Nanobody variants against a Bifidobacterium TetR-family regulator

The target was a putative TetR-family transcriptional regulator from Bifidobacterium.

Target sequence: MNDSKIEAALDAAESDMQQAMKSSDVVALDRMISDDLVFTGVDGAAISKEDDLEAHRSGATHFERLDEVSRIVHASNGRNFTEVVADVATSEQGATRVARLKWHRDWEFIDGRWQVVKGSVALA

Starting nanobody, numbered sequentially along the chain: QLQLVESGGGLVQAGGSLRLSCTASGSTFLMGWFRQGPGKEREFVAVISRYGGTTYYVDSVKGRFTISRDNAKNTLYLQMNSLKSEDTAVYYCAAILNSLGAASYWGKGTRVTVSS

The two are predicted to dock like this:
Amino acid sequence: MNDSKIEAALDAAESDMQQAMKSSDVVALDRMISDDLVFTGVDGAAISKEDDLEAHRSGATHFERLDEVSRIVHASNGRNFTEVVADVATSEQGATRVARLKWHRDWEFIDGRWQVVKGSVALA
Amino acid sequence: QLQLVESGGGLVQAGGSLRLSCTASGSTFLMGWFRQGPGKEREFVAVISRYGGTTYYVDSVKGRFTISRDNAKNTLYLQMNSLKSEDTAVYYCAAILNSLGAASYWGKGTRVTVSS
């Protein structure tokens, strides 16, 4: 697959990821996230795939709003990543928090689908 | 308002052990330990999921530190073995209430001093 086709696939995968996050679609998230994912949180804490899925499944994290501000899609030199800045409103055990966040996601094509293999989020 | 209270810090000789505790005033999702050494920025040490199935450690403490929690007591622990002078820091308990890894509540910290 050439770089422009990979770029289009990553662009679609990123959009699917954001929709799954907004709807807490654990089945979709499970397919798009590698079992070995280590995600670095805002304060440097490491978060596993299982933690992320459980947060959505239990309602510990729910995105009331996830509005993309900008997106970078990179598919070149064997490195495939997305970077997204978004304005979010999250509900966390009855409290709403608002922030502008920047996600970085490294993607790989594994078992016939694009999966996030490494990620981080920071305040933008 | 969730409150976190650390205890168990103190002075210990290199090679020794200490167990830190943190009591939360309510239930939490992820809990973790961070530390701030003299003249350094706060750094991540360890995190544990609510049910204890997933733990992560910064590389410098793997094999020496063990994080655990007792949900019935709303208490988080850090067992620190084979302590080194570079482990000298104020240790902070943190509650992480969402999957973004943003620590929402912090304790006041407990000081650990490792002497040679």
């Amino acid at each position: 697959m050439n770089d422009s086709k990979i770029e289009a696939a990553l662009d679609a995968a990123e959009s699917d990821m954001q929709q799954a996050m907004k709807s807490s679609d654990v089945v979709a998230l499970d397919r798009m996230i590698s079992d070995d994912l280590v995600f670095t949180g805002v304060d440097g804490a490491a978060i596993s795939k299982e933690d992320d899925l459980e947060a959505h499944r239990s309602g510990a994290t729910h995105f009331e709003r996830l509005d993309e501000v900008s997106r970078i899609v990179h598919a070149s030199n064997g490195r495939n990543f997305t970077e997204v800045v978004a304005d979010v409103a999250t509900s966390e055990q009855g409290a709403t928090r608002v922030a502008r966040l920047k996600w970085h996601r490294d993607w790989e094509f594994i078992d016939g689908r694009w999966q996030v293999v490494k990620g981080s989020v920071a305040l933008a | 308002q969730l409150q976190l209270v650390e205890s168990g810090g103190g002075l210990v000789q290199a090679g020794g052990s200490l167990r830190l505790s943190c009591t939360a005033s309510g239930s939490t999702f992820l809990m973790g330990w961070f530390r701030q050494g003299p003249g350094k920025e706060r750094e991540f040490v360890a995190v544990i999921s609510r049910y204890g199935g997933t733990t992560y450690y910064v590389d410098s403490v793997k094999g020496r530190f063990t994080i655990s929690r007792d949900n019935a007591k709303n208490t988080l622990y850090l067992q620190m073995n084979s302590l080194k002078s570079e482990d000298t820091a104020v240790y902070y308990c943190a509650a992480i209430l969402n999957s973004l890894g943003a620590a929402s509540y912090w304790g006041k910290g407990t000081r650990v001093t490792v002497s040679s």

Every structure and binding outcome described here came from computation, and none from experiment.

Step 1. The first substitution was L to P at position 100 of the binder. The leucine had packed against target F63, L101 and W103 and shared a backbone hydrogen bond with target V42. Predicted binding was reduced, and the parent sequence was kept. The variant could not be placed reliably on the target. Proline lacks a backbone NH and has little reach, so it probably served neither role well.

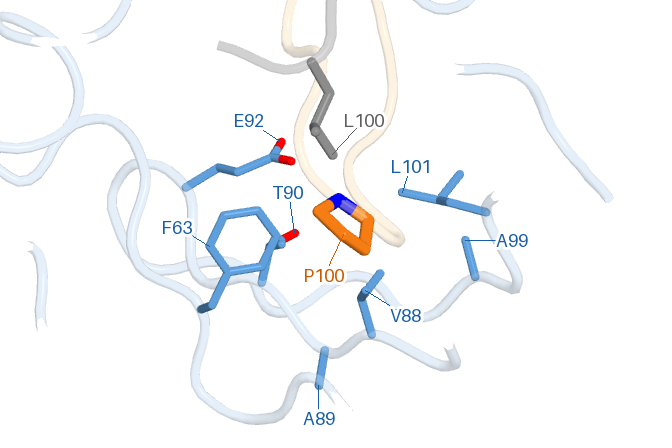
L to P at position 100, laid onto the parent's pose, with the old side chain gray, the new one orange and target residues, including F63 and L101, blue. In every panel, a dashed line is a polar contact in that particular model; the description keeps to bonds found in a majority of the models.

Step 2. The binder's S99, which hydrogen-bonded to target D52 and, through its backbone, to T61, was changed to V. Predicted binding was essentially unchanged, and the serine stayed. Valine lay against target A55, H56, T61 and F63, while binder G101 lost its bond to D43 and A102 its contact with V42. The new packing may have roughly offset the lost interactions.

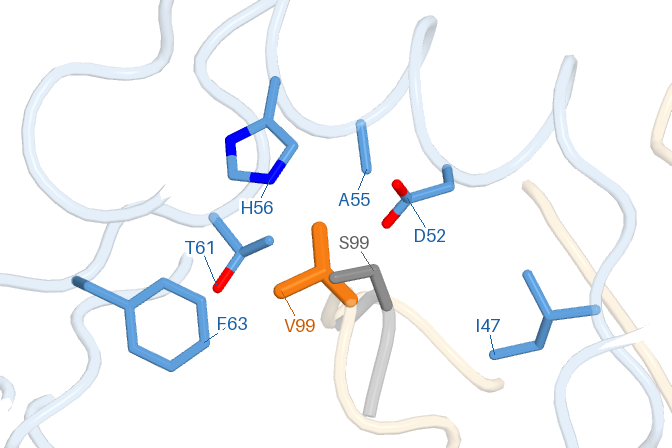
S to V at position 99, with target D52, A55, H56, T61 and F63.

Step 3. Two substitutions came together, G to Q at position 101 and A to G at position 103. Both original residues had made backbone hydrogen bonds to target D43. The pair underperformed in silico and was dropped. No dependable pose emerged. Glutamine may have crowded the target loop, or the new glycine may have loosened the binder's own, but their effects could not be separated.

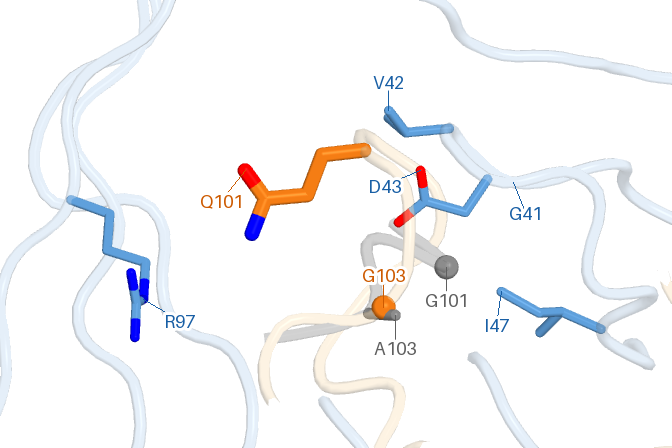
G to Q at position 101 and A to G at position 103, laid onto the parent's pose beside target V42 and D43.

Step 4. S to R at position 99 replaced the small hydrogen-bonding partner of target D52 with a long, positive side chain. This came out behind in the prediction, so serine was retained. The modelled complex was too uncertain to show contacts. Although arginine can pair with aspartate, a site that accepted serine and valine plausibly lacked room for it.

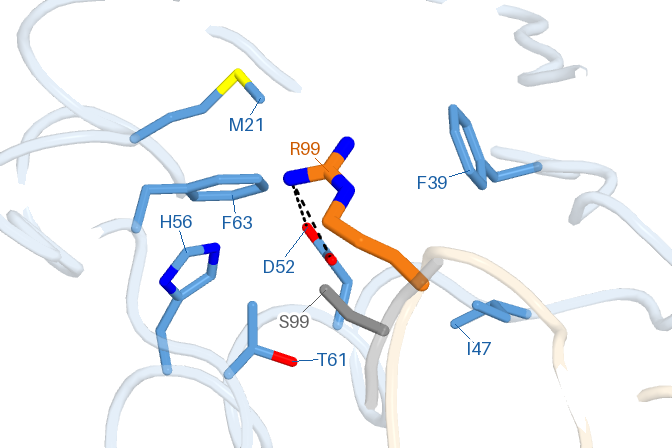
S to R at position 99, with target I47, D52, H56 and F63.

Step 5. Next came G to R at position 52, where the binder's glycine had made no consistent contact with the target. Predicted binding was greatly improved, and this variant became the parent sequence. R52 packed against target E50 and formed a salt bridge with it. Binder S49 also gained a hydrogen bond to target D51, and binder Y51 met target E54. A side chain able to reach this acidic helix apparently helped its neighbors engage too.

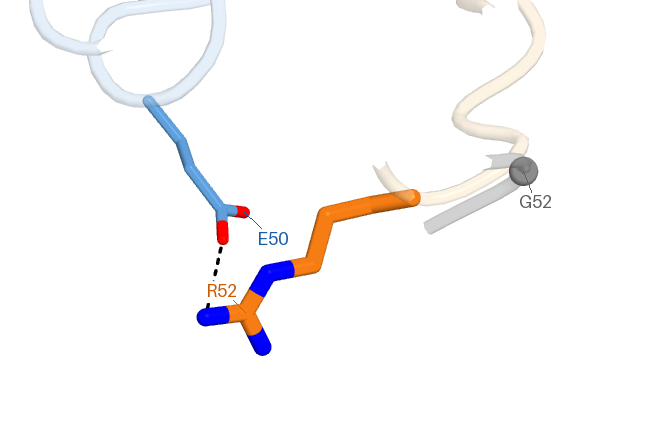
G to R at position 52, beside target E50.

Step 6. L to P at position 97 altered a binder residue that had rested on target Q93. The variant underperformed by a wide margin in silico and was set aside. It had no trustworthy bound arrangement. Proline restricts the backbone and may have shifted the binding loop in a way that the rest of this sequence could not support.

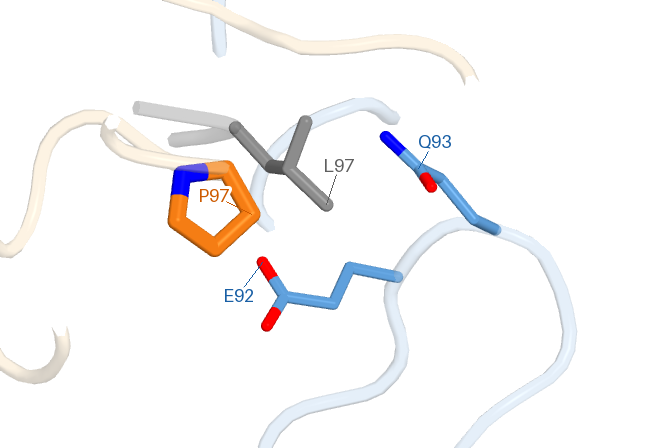
L to P at position 97, near target E92 and Q93.

Step 7. The binder's G101, bonded backbone to backbone with target D43, was changed to H. The substitution was expected to reduce affinity sharply, and glycine was kept. The prediction did not settle on a pose. As with the glutamine in step 3, a bulky side chain may have obstructed the close approach of the two backbones.

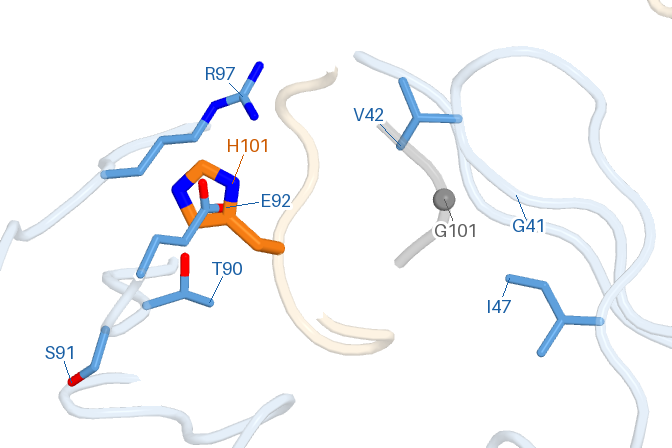
G to H at position 101, laid onto the parent's pose among target G41, V42, I47 and E92.

Step 8. L to R at position 100 put a charge where the binder had touched target F63, L101 and W103. It fell far behind in the prediction and was not carried forward. No reliable complex was obtained. Burying a charge among nonpolar groups is costly, and together with step 1 this suggested a need for a hydrophobic side chain of leucine's reach.

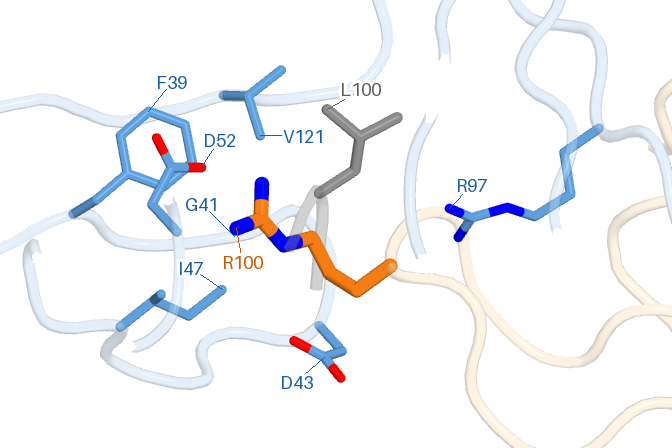
L to R at position 100, with target F39, D43, I47 and D52.

Step 9. L to P at position 97 was now combined with A to F at position 102. The leucine had contacted target Q93, and the alanine only V42. The pair outperformed the parent sequence in silico, and both substitutions were carried forward. P97 lay against target E92, while F102 spread across target V42, R97, L101 and L123. Binder F29 and Y56 also reached target I47. Since the proline alone had fared so poorly in step 6, the phenylalanine probably drove the gain by covering a largely nonpolar patch. Whether proline contributed in its company was not established.

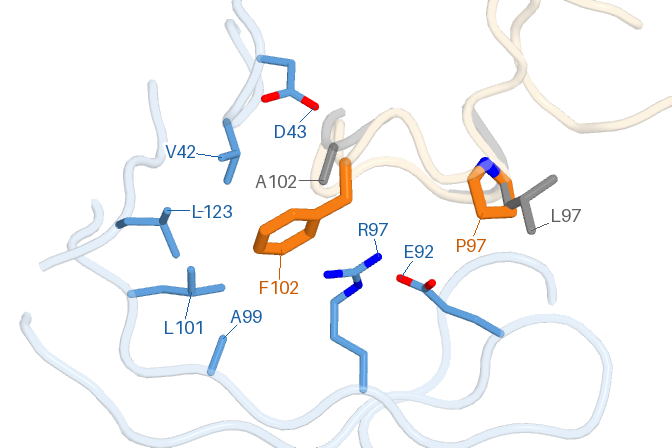
L to P at position 97 and A to F at position 102, with target V42, E92, R97, L101 and L123.

Step 10. Y to G at position 56 was paired with F to Y at position 102. Y56 had covered target V38, A46 and I47, and F102 the patch around V42 and L101. The prediction showed no appreciable difference, and neither substitution was kept. G56 only grazed target A46, and Y102 retained V42, R97 and L123 but lost L101. Binder F44 picked up target A46, yet the contacts did not fully explain why removing a whole ring cost so little.

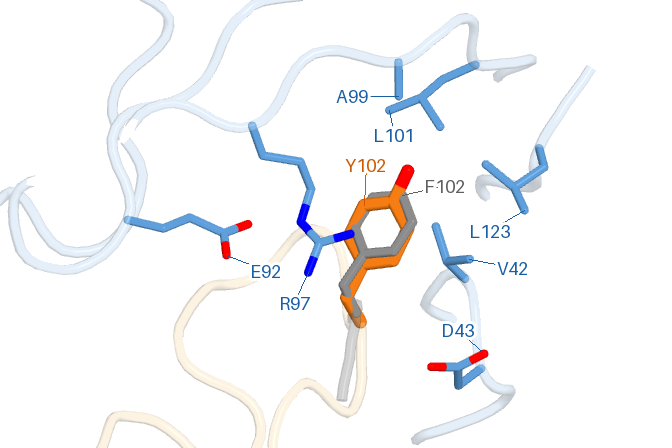
F to Y at position 102, with target V42, R97, L101 and L123.

Step 11. R to G at position 52 removed the side chain lying against target E50. This was expected to hurt binding, so arginine remained. Glycine again had no lasting contact, and binder L30 and Y56 came away from target I47. Hydrogen bonds gained elsewhere apparently did not compensate, supporting the idea that position 52 needed to reach the helix.

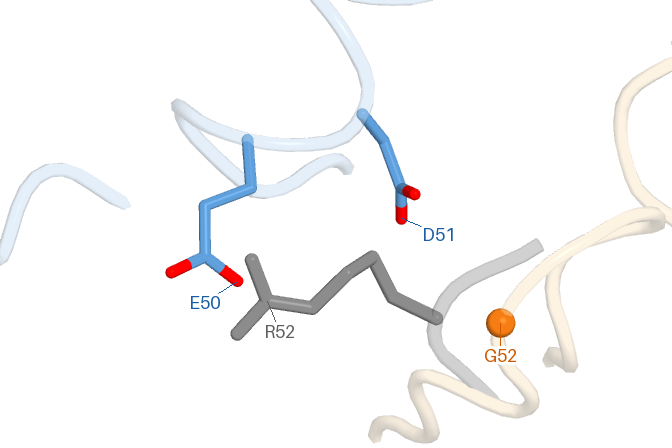
R to G at position 52, beside target E50 and D51.

Step 12. N to V at position 98 replaced a polar residue that had touched target T61 and hydrogen-bonded to E92. Predicted binding was greatly reduced, and asparagine stayed. Valine contacted target I47, A55 and T61 and bonded to E92 through its backbone, but binder S99 lost its hydrogen bond to D52, and P97 left E92. The branched, nonpolar side chain may have rearranged the loop at its neighbors' expense.

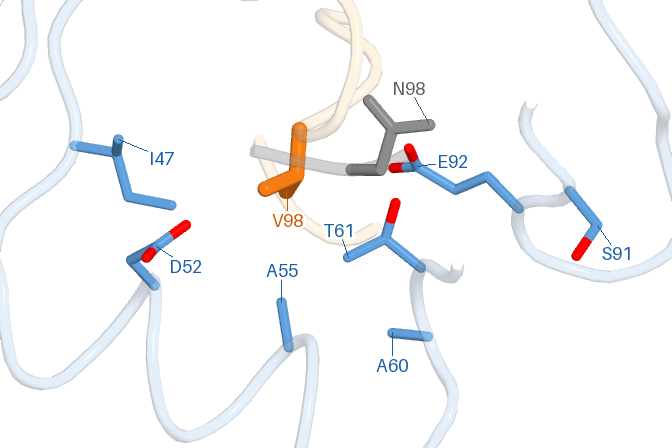
N to V at position 98, with target I47, D52, A55, T61 and E92.

Step 13. N to W at position 98 came with F to Y at position 102, changing the binder's partners for target T61 and E92 and for the V42 patch. The variant came out behind in the prediction and was discarded. W98 lay against target F39, G41, A46 and I47, Y102 kept only V42 and L123, and binder S99 lost its hydrogen bonds to D52 and T61. This echoed the loop disturbance of step 12, although neither substitution could be blamed alone.

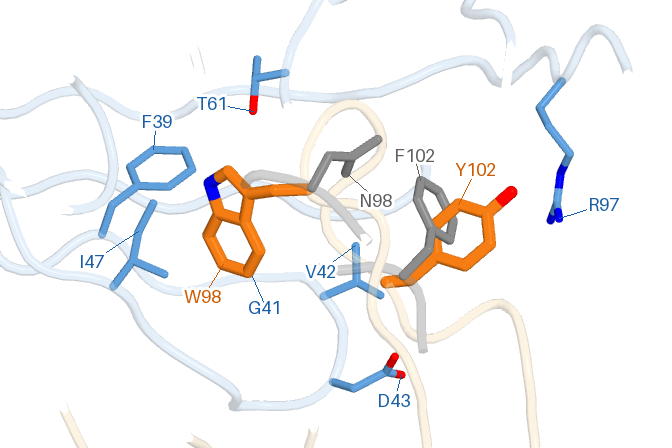
N to W at position 98 and F to Y at position 102, with target F39, G41, V42 and I47.

Step 14. R to Y at position 52 exchanged the positive side chain on target E50 for a neutral aromatic one. It was expected to enhance affinity and entered the parent sequence. Tyrosine packed along target E50, D51 and E54, and binder S99 gained contacts with target I47 and D52. Broad coverage of the helix thus seemed to matter more than opposite charge.

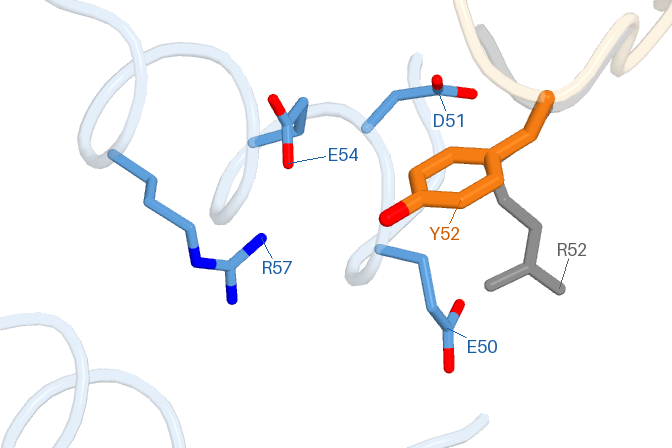
R to Y at position 52, with target E50, D51, E54 and R57.

Step 15. The binder's Y56, then lying across target V38, A46, I47 and S48, was changed to R. The variant underperformed in silico, leaving the parent sequence in place. Arginine touched only A46 and S48, and binder Y52 and T54 both lost their interactions with target D51. Because glycine had been tolerated in the pair of step 10, a disruptive arginine seemed a likelier cause than the missing ring alone.

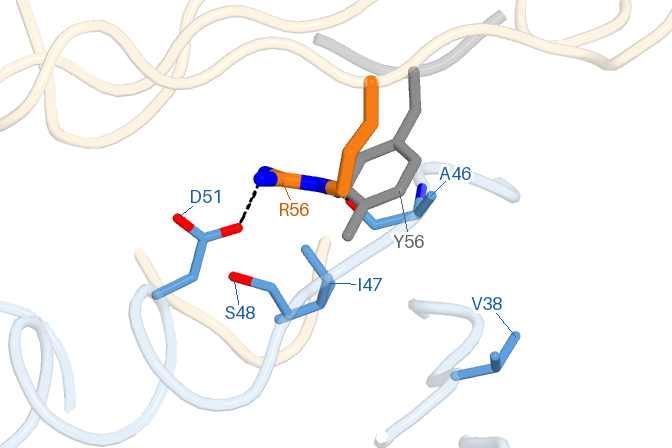
Y to R at position 56, with target V38, A46, I47, S48 and D51.

Step 16. Y to R at position 52 was combined with S to D at position 104. The tyrosine had covered target E50, D51 and E54, and the serine had hydrogen-bonded to target E92 and R97. Predicted binding was reduced, and neither substitution was retained. R52 merely brushed E50 and D51, while D104 formed a salt bridge with R97 but sat near the negative E92. Step 14 suggested that losing the tyrosine could explain the decline, so the aspartate's net effect remained unclear.

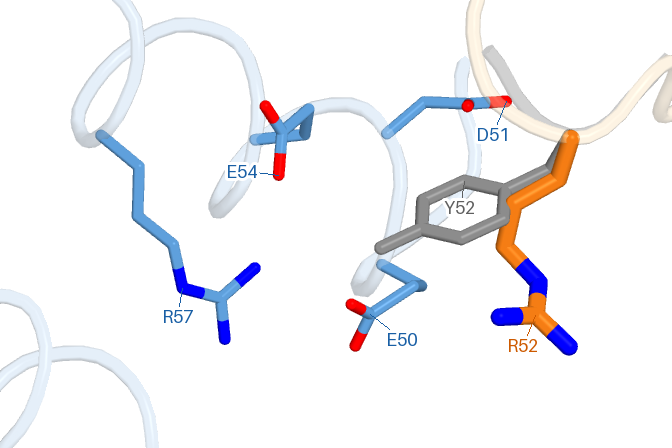
Y to R at position 52, with target E50, D51, E54 and R57.

The best design overall was the variant from step 14, which came out far ahead of the starting nanobody in the prediction. It carried G to Y at position 52, L to P at position 97 and A to F at position 102.

Final sequence: QLQLVESGGGLVQAGGSLRLSCTASGSTFLMGWFRQGPGKEREFVAVISRYYGTTYYVDSVKGRFTISRDNAKNTLYLQMNSLKSEDTAVYYCAAIPNSLGFASYWGKGTRVTVSS

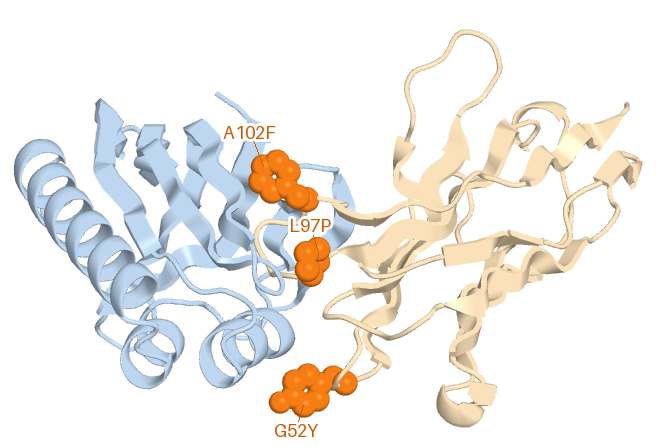
The whole final complex, with the target pale blue, the binder pale orange and the side chains that differ from the start as orange spheres.

The predictions favored a binder whose loop at positions 97 to 105 combined hydrophobic packing with backbone hydrogen bonds. In the final model, binder L100 lay against target F63, T90 and L101, and the aromatic F102 covered target V42, R97, L101 and L123. The backbones of binder L100, G101 and A103 bonded to the target loop at V42 and D43. Around these, the predictions favored asparagine at 98, a small residue at 99 and glycine at 101, while serine at 104 could bond to both target E92 and R97.

Outside that loop, they favored a large side chain at binder position 52 against the acidic helix, with tyrosine ahead of arginine and arginine ahead of glycine. Binder S49 and T54 added hydrogen bonds to target D51, and binder F29 and Y56 packed around target I47, although the ring at 56 was not clearly essential. The predictions disfavored arginine at 56, 99 or 100, proline at 100, bulk at 101 and hydrophobic replacements at 98. Proline at 97 was accepted only once position 102 carried an aromatic ring.